How does an antibody grip a surface where greasy side chains lie among charged ones? It must cover the hydrocarbon while giving any buried charge or backbone amide a partner. That is the problem posed by the signal recognition particle 9 kDa protein of Panagrolaimus, at a site made mostly of strands and loops.

The target sequence, possibly a single domain: MPYCLTFSDFEAAAKSLWSTASKKSPRLLLHYKNSGEIVFKVTDDISCFLFSTDQQTDLKNFEKLNIELMRMVVS

The starting antibody Fv: VH: EVQLVESGGGLVQPGGSLRLSCAASGFPSNYLHIHWVRQAPGKGLEWVASIEDEFEETSYADSVKGRFTISADTSKNTAYLQMNSLRAEDTAVYYCARYGDDDSGGGFNLDGFGYWGQGTLVTVSS VL: DIQMTQSPSSLSASVGDRVTITCRASQSIDDVLAWYQQKPGKAPKLLIYSASTLQSGVPSRFSGSRSGTDFTLTISSLQPEDFATYYCQQGWDLPYTFGQGTKVEIK

Modelled complex:
């Protein structure tokens, strides 16, 4: 199953990927679909994690996660 | 049953075109992330191109850039390889391939192809 | 491009033999290396990914290891169905590249 079951699992995966000092820069992606489905992706091109939701609370949590991850990449 | 099935191979003259298809079936989601790998007769394996359809991410080997275009149609769960300006050195069996599944509760590893089609032969000869 | 140098290019072995195939990367690829088995007229079959992780359904006689940029596939006791060509593949950087192959033949 390529999708995480919960946002919490996706968040943990994203933080893990950011904190390992991967030799490839990790990136966080969002796709808002016409259906109302929202797909999140985090990857360093070696590992990949996805999360799909239709809940606005997950979008708010994604925005908070993005800010947190940007602070981790200070240099 | 999980399957990848290629089609569209054949005999073509240099400078010609072919379109290959890779139909995916039996996967638990419609997430489409497909690679093309080719093998010239009696030779080894060469990665050609990839597409991840959800975020429209594509990549190409230098040997095919500008001549080949990879695309996908999620509604048909199918990836395509449009091959233009074909050359003799493009003669090969073309496989489509996909990452393997991960049992760890989400996520997957991109460094191994767990699923392969049967291959389709493209012959470029005058 | 990352070159993958595979050796030997061929070998002859008997059922029950221990077989070792090596692959060397031209630069660091961390552990991002896969091993495939291919029989004539068939697609490759994934054996090992991440250098040492055995793919589901692959017999435990197959194993992989890494020392720096040198990678090894080992078949602990060769079986009749293991006569095939083996390829390594790096998945670290595009373009993904394969070793030239090792043909394992009946002695």
């Amino acid at each position: 199953m390529p999708y995480c079951l919960t946002f919490s699992d996706f968040e943990a995966a994203a933080k893990s990927l950011w904190s390992t000092a991967s030799k490839k820069s990790p990136r966080l992606l969002l796709h808002y679909k016409n259906s109302g489905e929202i797909v999140f992706k985090v990857t360093d091109d070696i590992s990949c994690f996805l999360f799909s939701t239709d809940q606005q609370t997950d979008l708010k949590n994604f925005e908070k996660l993005n800010i947190e991850l940007m602070r981790m990449v200070v240099s | 049953e999980v399957q990848l099935v290629e089609s569209g191979g054949g005999l073509v003259q240099p400078g010609g075109s072919l379109r290959l298809s890779c139909a995916a079936s039996g996967f638990p989601s419609n997430y489409l992330h497909i690679h093309w790998v080719r093998q010239a007769p009696g030779k080894g394996l060469e990665w050609v191109a990839s597409i991840e359809d959800e975020f429209e991410e594509t990549s190409y080997a230098d040997s095919v850039k500008g001549r080949f275009t990879i695309s996908a149609d999620t509604s048909k769960n199918t990836a395509y390889l449009q091959m233009n300006s074909l050359r003799a050195e493009d003669t090969a069996v073309y496989y489509c391939a996909r990452y393997g599944d991960d049992d760890s509760g989400g996520g997957f590893n991109l460094d191994g192809f767990g699923y392969w089609g049967q291959g389709t032969l493209v012959t470029v000869s005058s | 491009d990352i070159q993958m140098t595979q050796s030997p290019s061929s070998l002859s072995a008997s059922v029950g033999d221990r077989v070792t195939i090596t692959c060397r990367a031209s630069q660091s690829i961390d552990d991002v290396l896969a091993w495939y088995q291919q029989k004539p007229g068939k697609a490759p079959k994934l054996l090992i990914y991440s250098a040492s992780t055995l793919q589901s359904g692959v017999p435990s006689r197959f194993s992989g290891s890494r020392s720096g940029t040198d990678f090894t596939l080992t078949i602990s006791s060769l079986q009749p169905e293991d006569f095939a060509t083996y390829y390594c593949q790096q998945g670290w950087d595009l373009p993904y590249t394969f070793g030239q192959g090792t043909k394992v033949e009946i002695k």

Every structure and binding outcome here comes from computation, not experiment. Numbering runs sequentially along each chain.

In the starting model, CDR-H2 lies across the target's strands, with the acidic heavy E52, E54 and E57 facing target R27, K33 and K41. CDR-H3 pairs its backbone with target I46 and C48, and CDR-L3 meets target K23 and K24.

## Candidate 1: heavy 55

We begin with heavy F55->Q. The phenylalanine, in CDR-H2, rests against target L29, L30, H31, V39 and K41. The predicted binding outlook is strongly negative, and we keep the starting design.

The variant cannot be placed reliably on the target, so its contacts are unknown. A flexible, polar amide is presumably a poor cover for this largely hydrophobic patch.

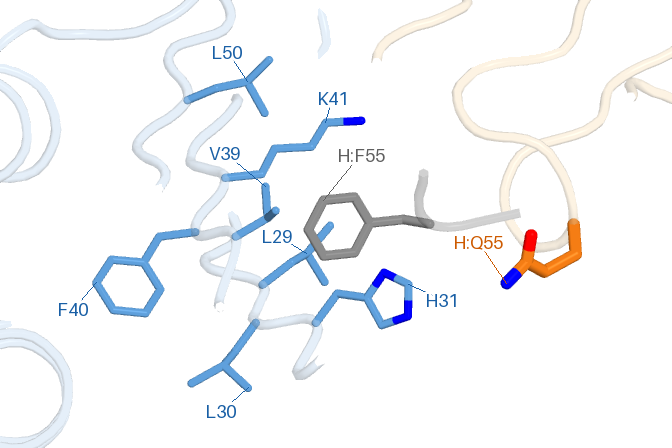
Heavy F55->Q overlaid on the earlier pose near target L29, H31, V39 and K41, with the old side chain gray, the new one orange and target residues blue. Only one of the repeated predictions is pictured each time, with dashes for its possible hydrogen bonds; the discussion ignores those that don't recur across predictions.

## Candidate 2: heavy 31 and 55

Next comes heavy Y31->I/F55->E. Heavy Y31, in CDR-H1, touches target L50, while heavy F55 covers the strand patch. The computed verdict is severely detrimental.

Again no dependable pose emerges. Burying a carboxylate beside target L29 and V39 could be costly, but we cannot divide the blame between the substitutions.

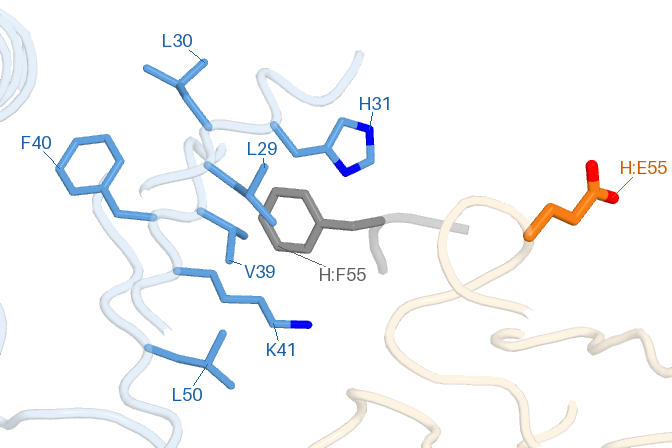
Heavy F55->E overlaid on the earlier pose near target L29, H31, V39 and K41.

## Candidate 3: light 92

Light W92->Y replaces a CDR-L3 tryptophan that lies against target K23 and K24 and hydrogen-bonds to K24 through its backbone. The variant is expected to surpass the starting design in binding, and becomes the best design so far.

Tyrosine retains both the bond and the packing with target K24, and touches I46 instead of K23. Heavy N109 also gains a hydrogen bond to target S47. The smaller ring may let the neighboring loops settle more comfortably.

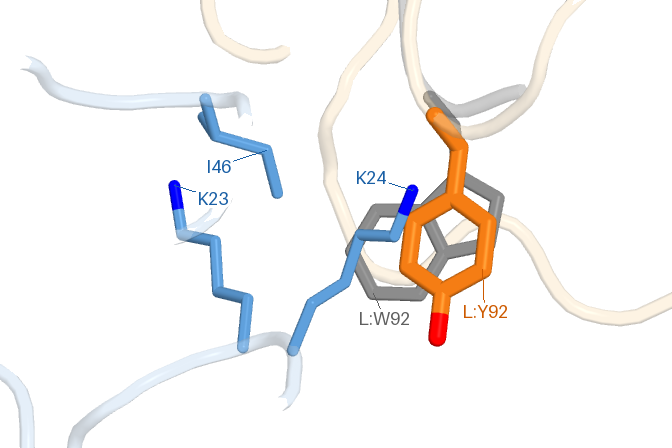
Light W92->Y beside target K23, K24 and I46.

## Candidate 4: heavy 29

Heavy S29->F changes a CDR-H1 serine that, in the best design so far, only grazes target M1 and P2. Introducing it is predicted to lower binding sharply.

The model finds no convincing placement, so contacts offer no explanation. The ring may crowd the target's N-terminus or distort its own loop.

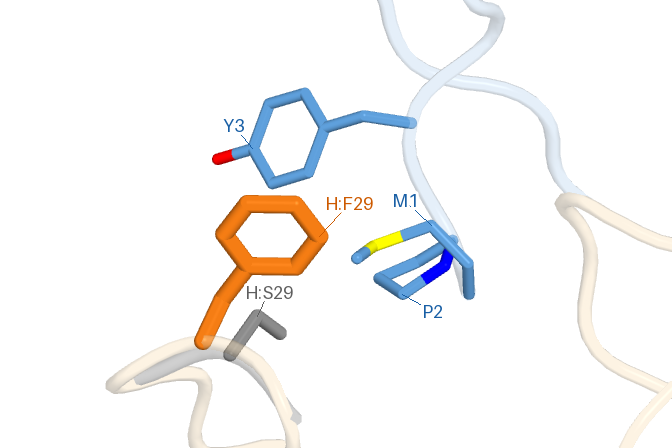
Heavy S29->F overlaid on the earlier pose near target M1, P2 and Y3.

## Candidate 5: heavy 33 and 110

In heavy H33->Y/L110->M, the CDR-H1 histidine has no lasting target contact. The CDR-H3 leucine sits against target D45 and I46, with a backbone hydrogen bond to I46. The variant is predicted to bind more avidly than the best design so far, and both substitutions carry forward.

Methionine keeps the leucine's contacts, and tyrosine stays off the target. Heavy S29 now leans on target M1, while light D30 and D31 lose their hold on target K23. These shifts do not clearly explain the gain, and neither substitution can claim it alone.

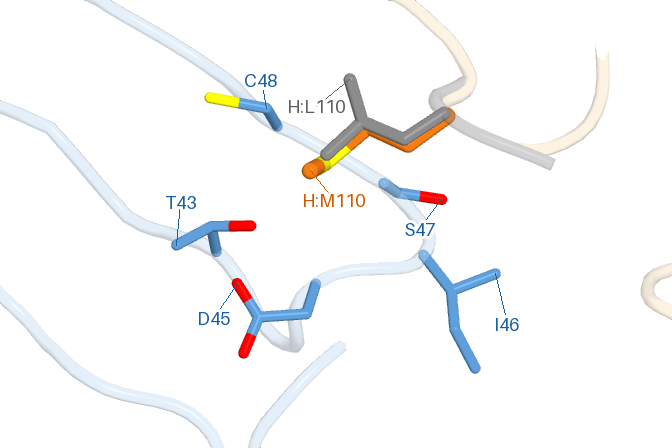
Heavy L110->M beside target D45, I46 and C48.

## Candidate 6: heavy 54

Heavy E54->V replaces a CDR-H2 glutamate that hydrogen-bonds to target H31 through both backbone and side chain, touches V39 and forms a salt bridge with K33. The modelled outlook for binding is very poor.

Valine retains only the contact with target V39. Heavy E52 also loses its salt bridge to target K41, and heavy S29 leaves target M1. A short hydrocarbon apparently cannot replace the glutamate's reach and charge.

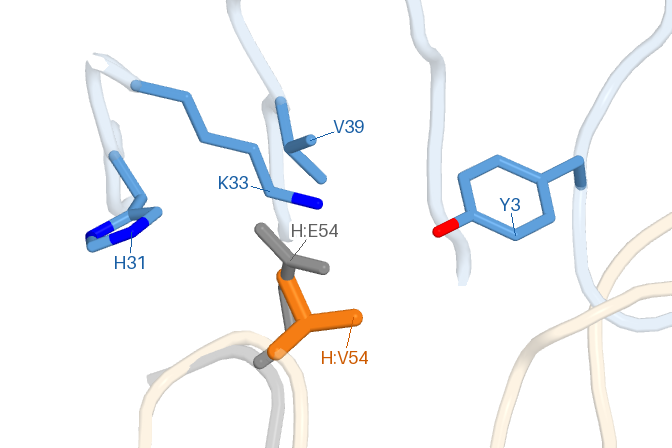
Heavy E54->V beside target H31, K33 and V39.

## Candidate 7: heavy 106

Heavy G106->W alters a CDR-H3 glycine that brushes target M1 through C4, and F49. Computation judges it highly detrimental.

Tryptophan does find partners in target C4, L5, D9 and F49, and other CDR-H3 residues gain contacts too. Yet the salt bridges from heavy E52 to target K41 and from heavy E57 to target R27 disappear. A side chain here may shift the whole fit, so local gains can carry a distant cost.

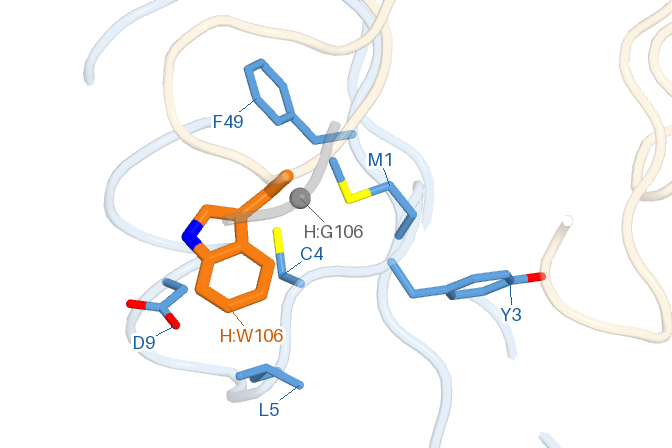
Heavy G106->W beside target C4, L5, D9 and F49.

## Candidate 8: heavy 55

With heavy F55->L we return to the ring covering target L29, H31 and V39. The variant is expected to fall far short of the best design so far.

Its position on the target is uncertain. Since leucine is also nonpolar, hydrophobicity alone seems insufficient, and the ring's broad, flat face probably matters.

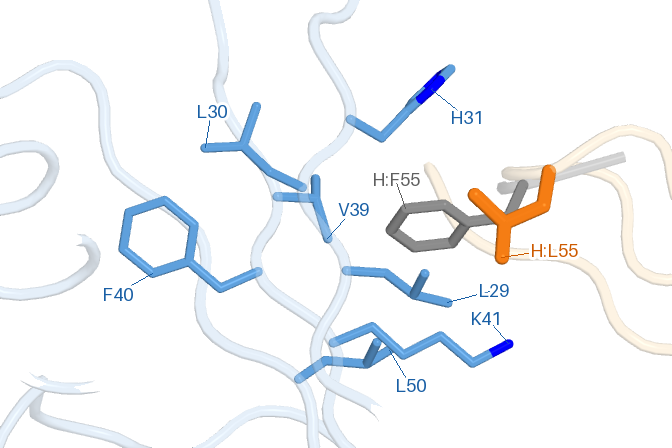
Heavy F55->L overlaid on the earlier pose near target L29, H31, V39 and K41.

## Candidate 9: heavy 108 and light 92

This candidate combines heavy F108->W/light Y92->R. Heavy F108, in CDR-H3, contacts target P2 and C48 and pairs with the C48 backbone, while light Y92 meets target K24 and I46. Introducing the pair is predicted to weaken binding greatly.

Tryptophan keeps the backbone bond but loses the packing against target C48. Arginine bonds to the target K23 backbone but leaves I46. Despite some gains elsewhere, heavy E52 loses its bridge to target K41, and heavy G107 its backbone bond to target P2. Either the larger ring or a positive charge beside lysines could be responsible.

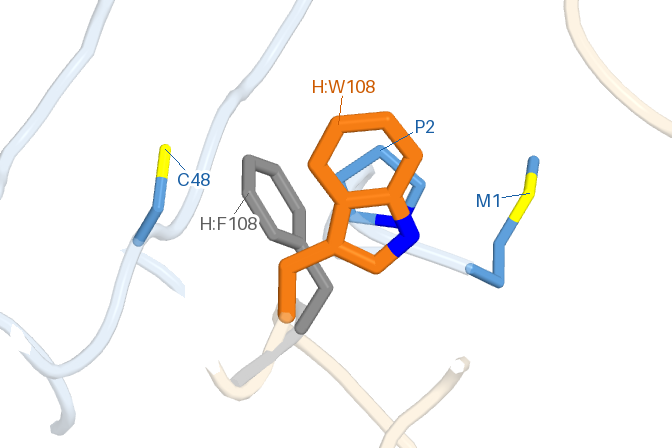
Heavy F108->W beside target M1, P2 and C48.

## Candidate 10: heavy 103

Heavy D103->Y replaces a CDR-H3 aspartate that has no consistent partner on the target. In the model, the variant binds more avidly than the best design so far and takes its place.

Tyrosine lies against target S47 and F49 and hydrogen-bonds to S47. Heavy D102 now engages target M1 and heavy M110 reaches target C48, although light Y92 leaves target I46. A ring bearing a hydroxyl plausibly suits a spot where aromatic and polar groups adjoin.

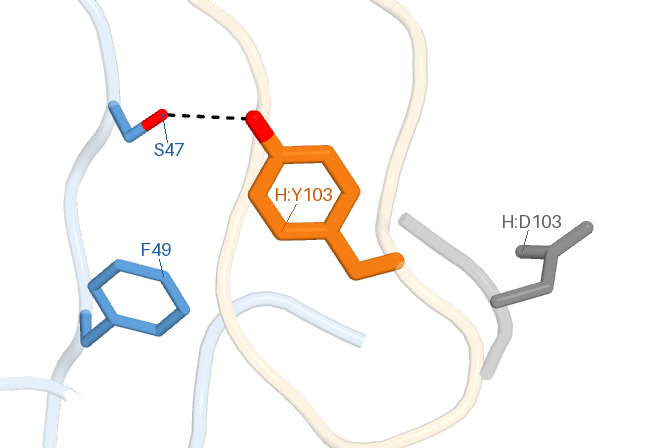
Heavy D103->Y beside target S47 and F49, with the old binder overlaid on the new pose.

## Candidate 11: heavy 55

Heavy F55->V puts a short, branched side chain where the ring spans target L29 to H31, V39 and K41. The predicted binding outlook is heavily unfavorable.

Valine reaches only target H31. Heavy E54 loses its hydrogen bonds to that histidine, and heavy E57 its bridge to target R27. This suggests that the ring also positions its acidic neighbors.

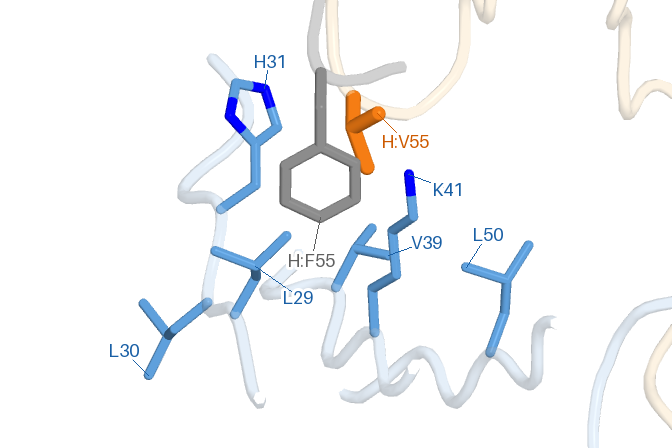
Heavy F55->V beside target L29, H31, V39 and K41.

## Candidate 12: heavy 55 and light 92

Heavy F55->Y/light Y92->F adds a hydroxyl to the ring on the strand patch and removes one from the ring beside target K24. The computed verdict is strongly detrimental.

No trustworthy pose is available to inspect. The patch may not tolerate a hydroxyl, or light 92 may need one, and this pairing cannot tell us which.

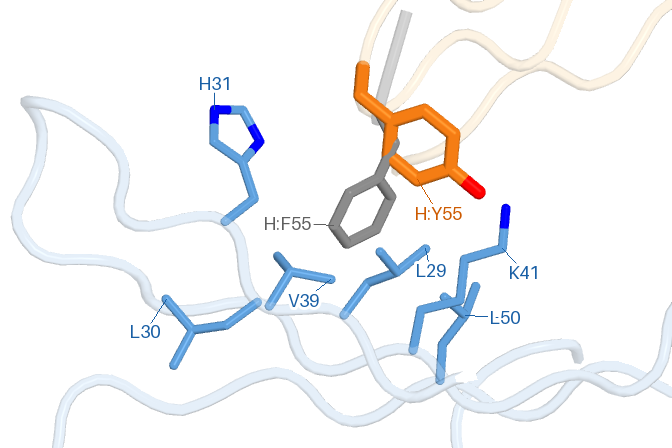
Heavy F55->Y overlaid on the earlier pose near target L29, H31, V39 and K41.

## Candidate 13: heavy 106

Heavy G106->S gives a small side chain to the glycine skimming the target's N-terminus and F49. The variant is expected to bind less well than the best design so far.

Serine also makes only glancing contact. Light D30 gains a salt bridge to target K23, but heavy D102 releases target M1 and heavy Y103 loses its bond to target S47. Since tryptophan fares poorly too, the loop may need glycine's backbone freedom or lack of bulk.

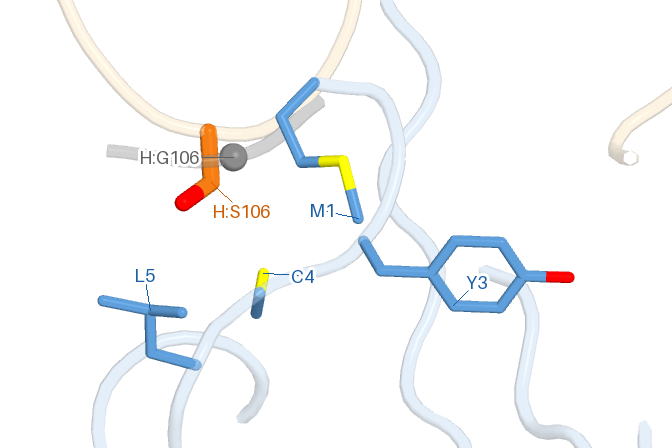
Heavy G106->S beside target M1, Y3, C4 and L5.

## Candidate 14: heavy 102 and 107

Both parts of heavy D102->L/G107->D fall in CDR-H3. The aspartate touches target M1 and bonds to its backbone, while the glycine pairs with the backbone of target M1 and P2. Introducing them is predicted to cut binding steeply.

Leucine scarcely reaches target M1, and the new aspartate has no stable contact. Heavy Y103 also loses its S47 bond and F49 packing on the target. Light-chain gains at target K23 and I46 apparently cannot compensate, though we cannot say which substitution costs more.

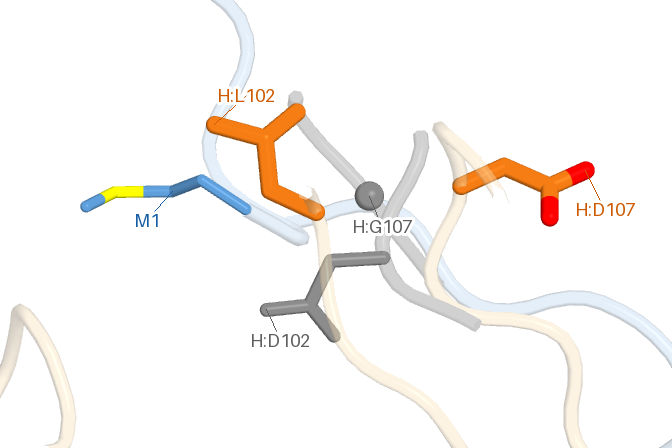
Heavy D102->L/G107->D beside target M1, with the old binder overlaid on the new pose.

## Candidate 15: heavy 111

Heavy D111->W replaces a CDR-H3 aspartate in faint contact with target I46. The variant is predicted to bind less avidly than the best design so far.

Tryptophan and light Y92 both settle against target I46, while light D30 leaves target K23. The contacts do not readily explain the decline.

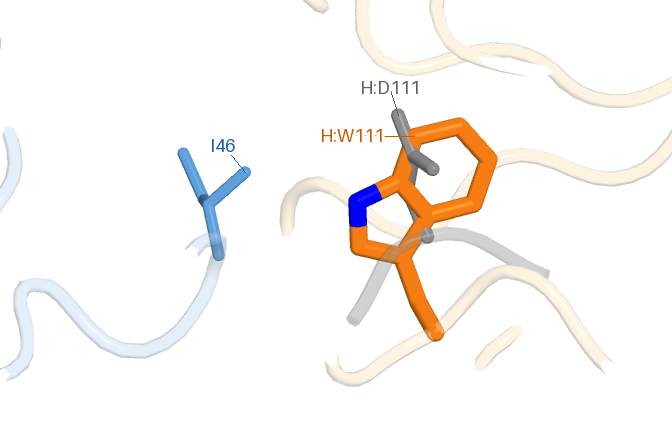
Heavy D111->W beside target I46.

## What the target wants

The best design overall is candidate 10, carrying heavy H33->Y/D103->Y/L110->M and light W92->Y. It is predicted to bind far better than the start, with a confidently modelled interface.

Its sequence: VH: EVQLVESGGGLVQPGGSLRLSCAASGFPSNYLYIHWVRQAPGKGLEWVASIEDEFEETSYADSVKGRFTISADTSKNTAYLQMNSLRAEDTAVYYCARYGDDYSGGGFNMDGFGYWGQGTLVTVSS VL: DIQMTQSPSSLSASVGDRVTITCRASQSIDDVLAWYQQKPGKAPKLLIYSASTLQSGVPSRFSGSRSGTDFTLTISSLQPEDFATYYCQQGYDLPYTFGQGTKVEIK

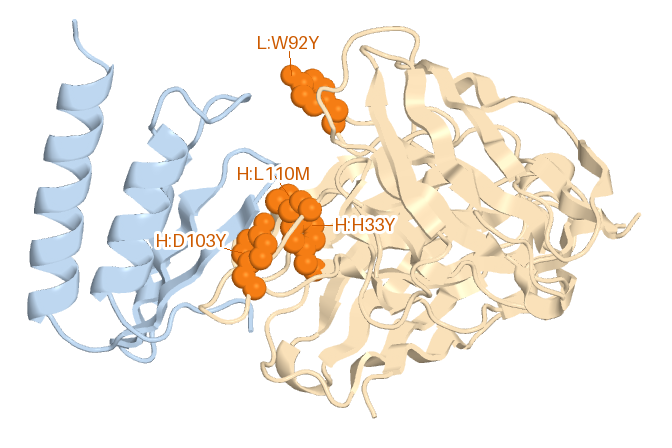
The final complex, with the target pale blue, the binder pale orange and side chains that differ from the start as orange spheres.

The predictions favor phenylalanine at heavy 55, covering target L29, H31 and V39, with glutamates at heavy 52, 54 and 57 answering target K41, K33 and R27. In CDR-H3 they favor tyrosine at heavy 103 against target S47 and F49, and glycine at heavy 106. Heavy D102 and G107 hold the target's N-terminus, while heavy F108 and M110 pair with its C48 and I46 backbone, although none of these is tested alone. Tyrosine at light 92 and the acidic light D93 attend to target K24.

The same predictions argue against polar or aliphatic replacements at heavy 55, valine at heavy 54, and bulky rings at heavy 29, 106 or 111. A new contact appears worthwhile only when the surrounding interface survives it.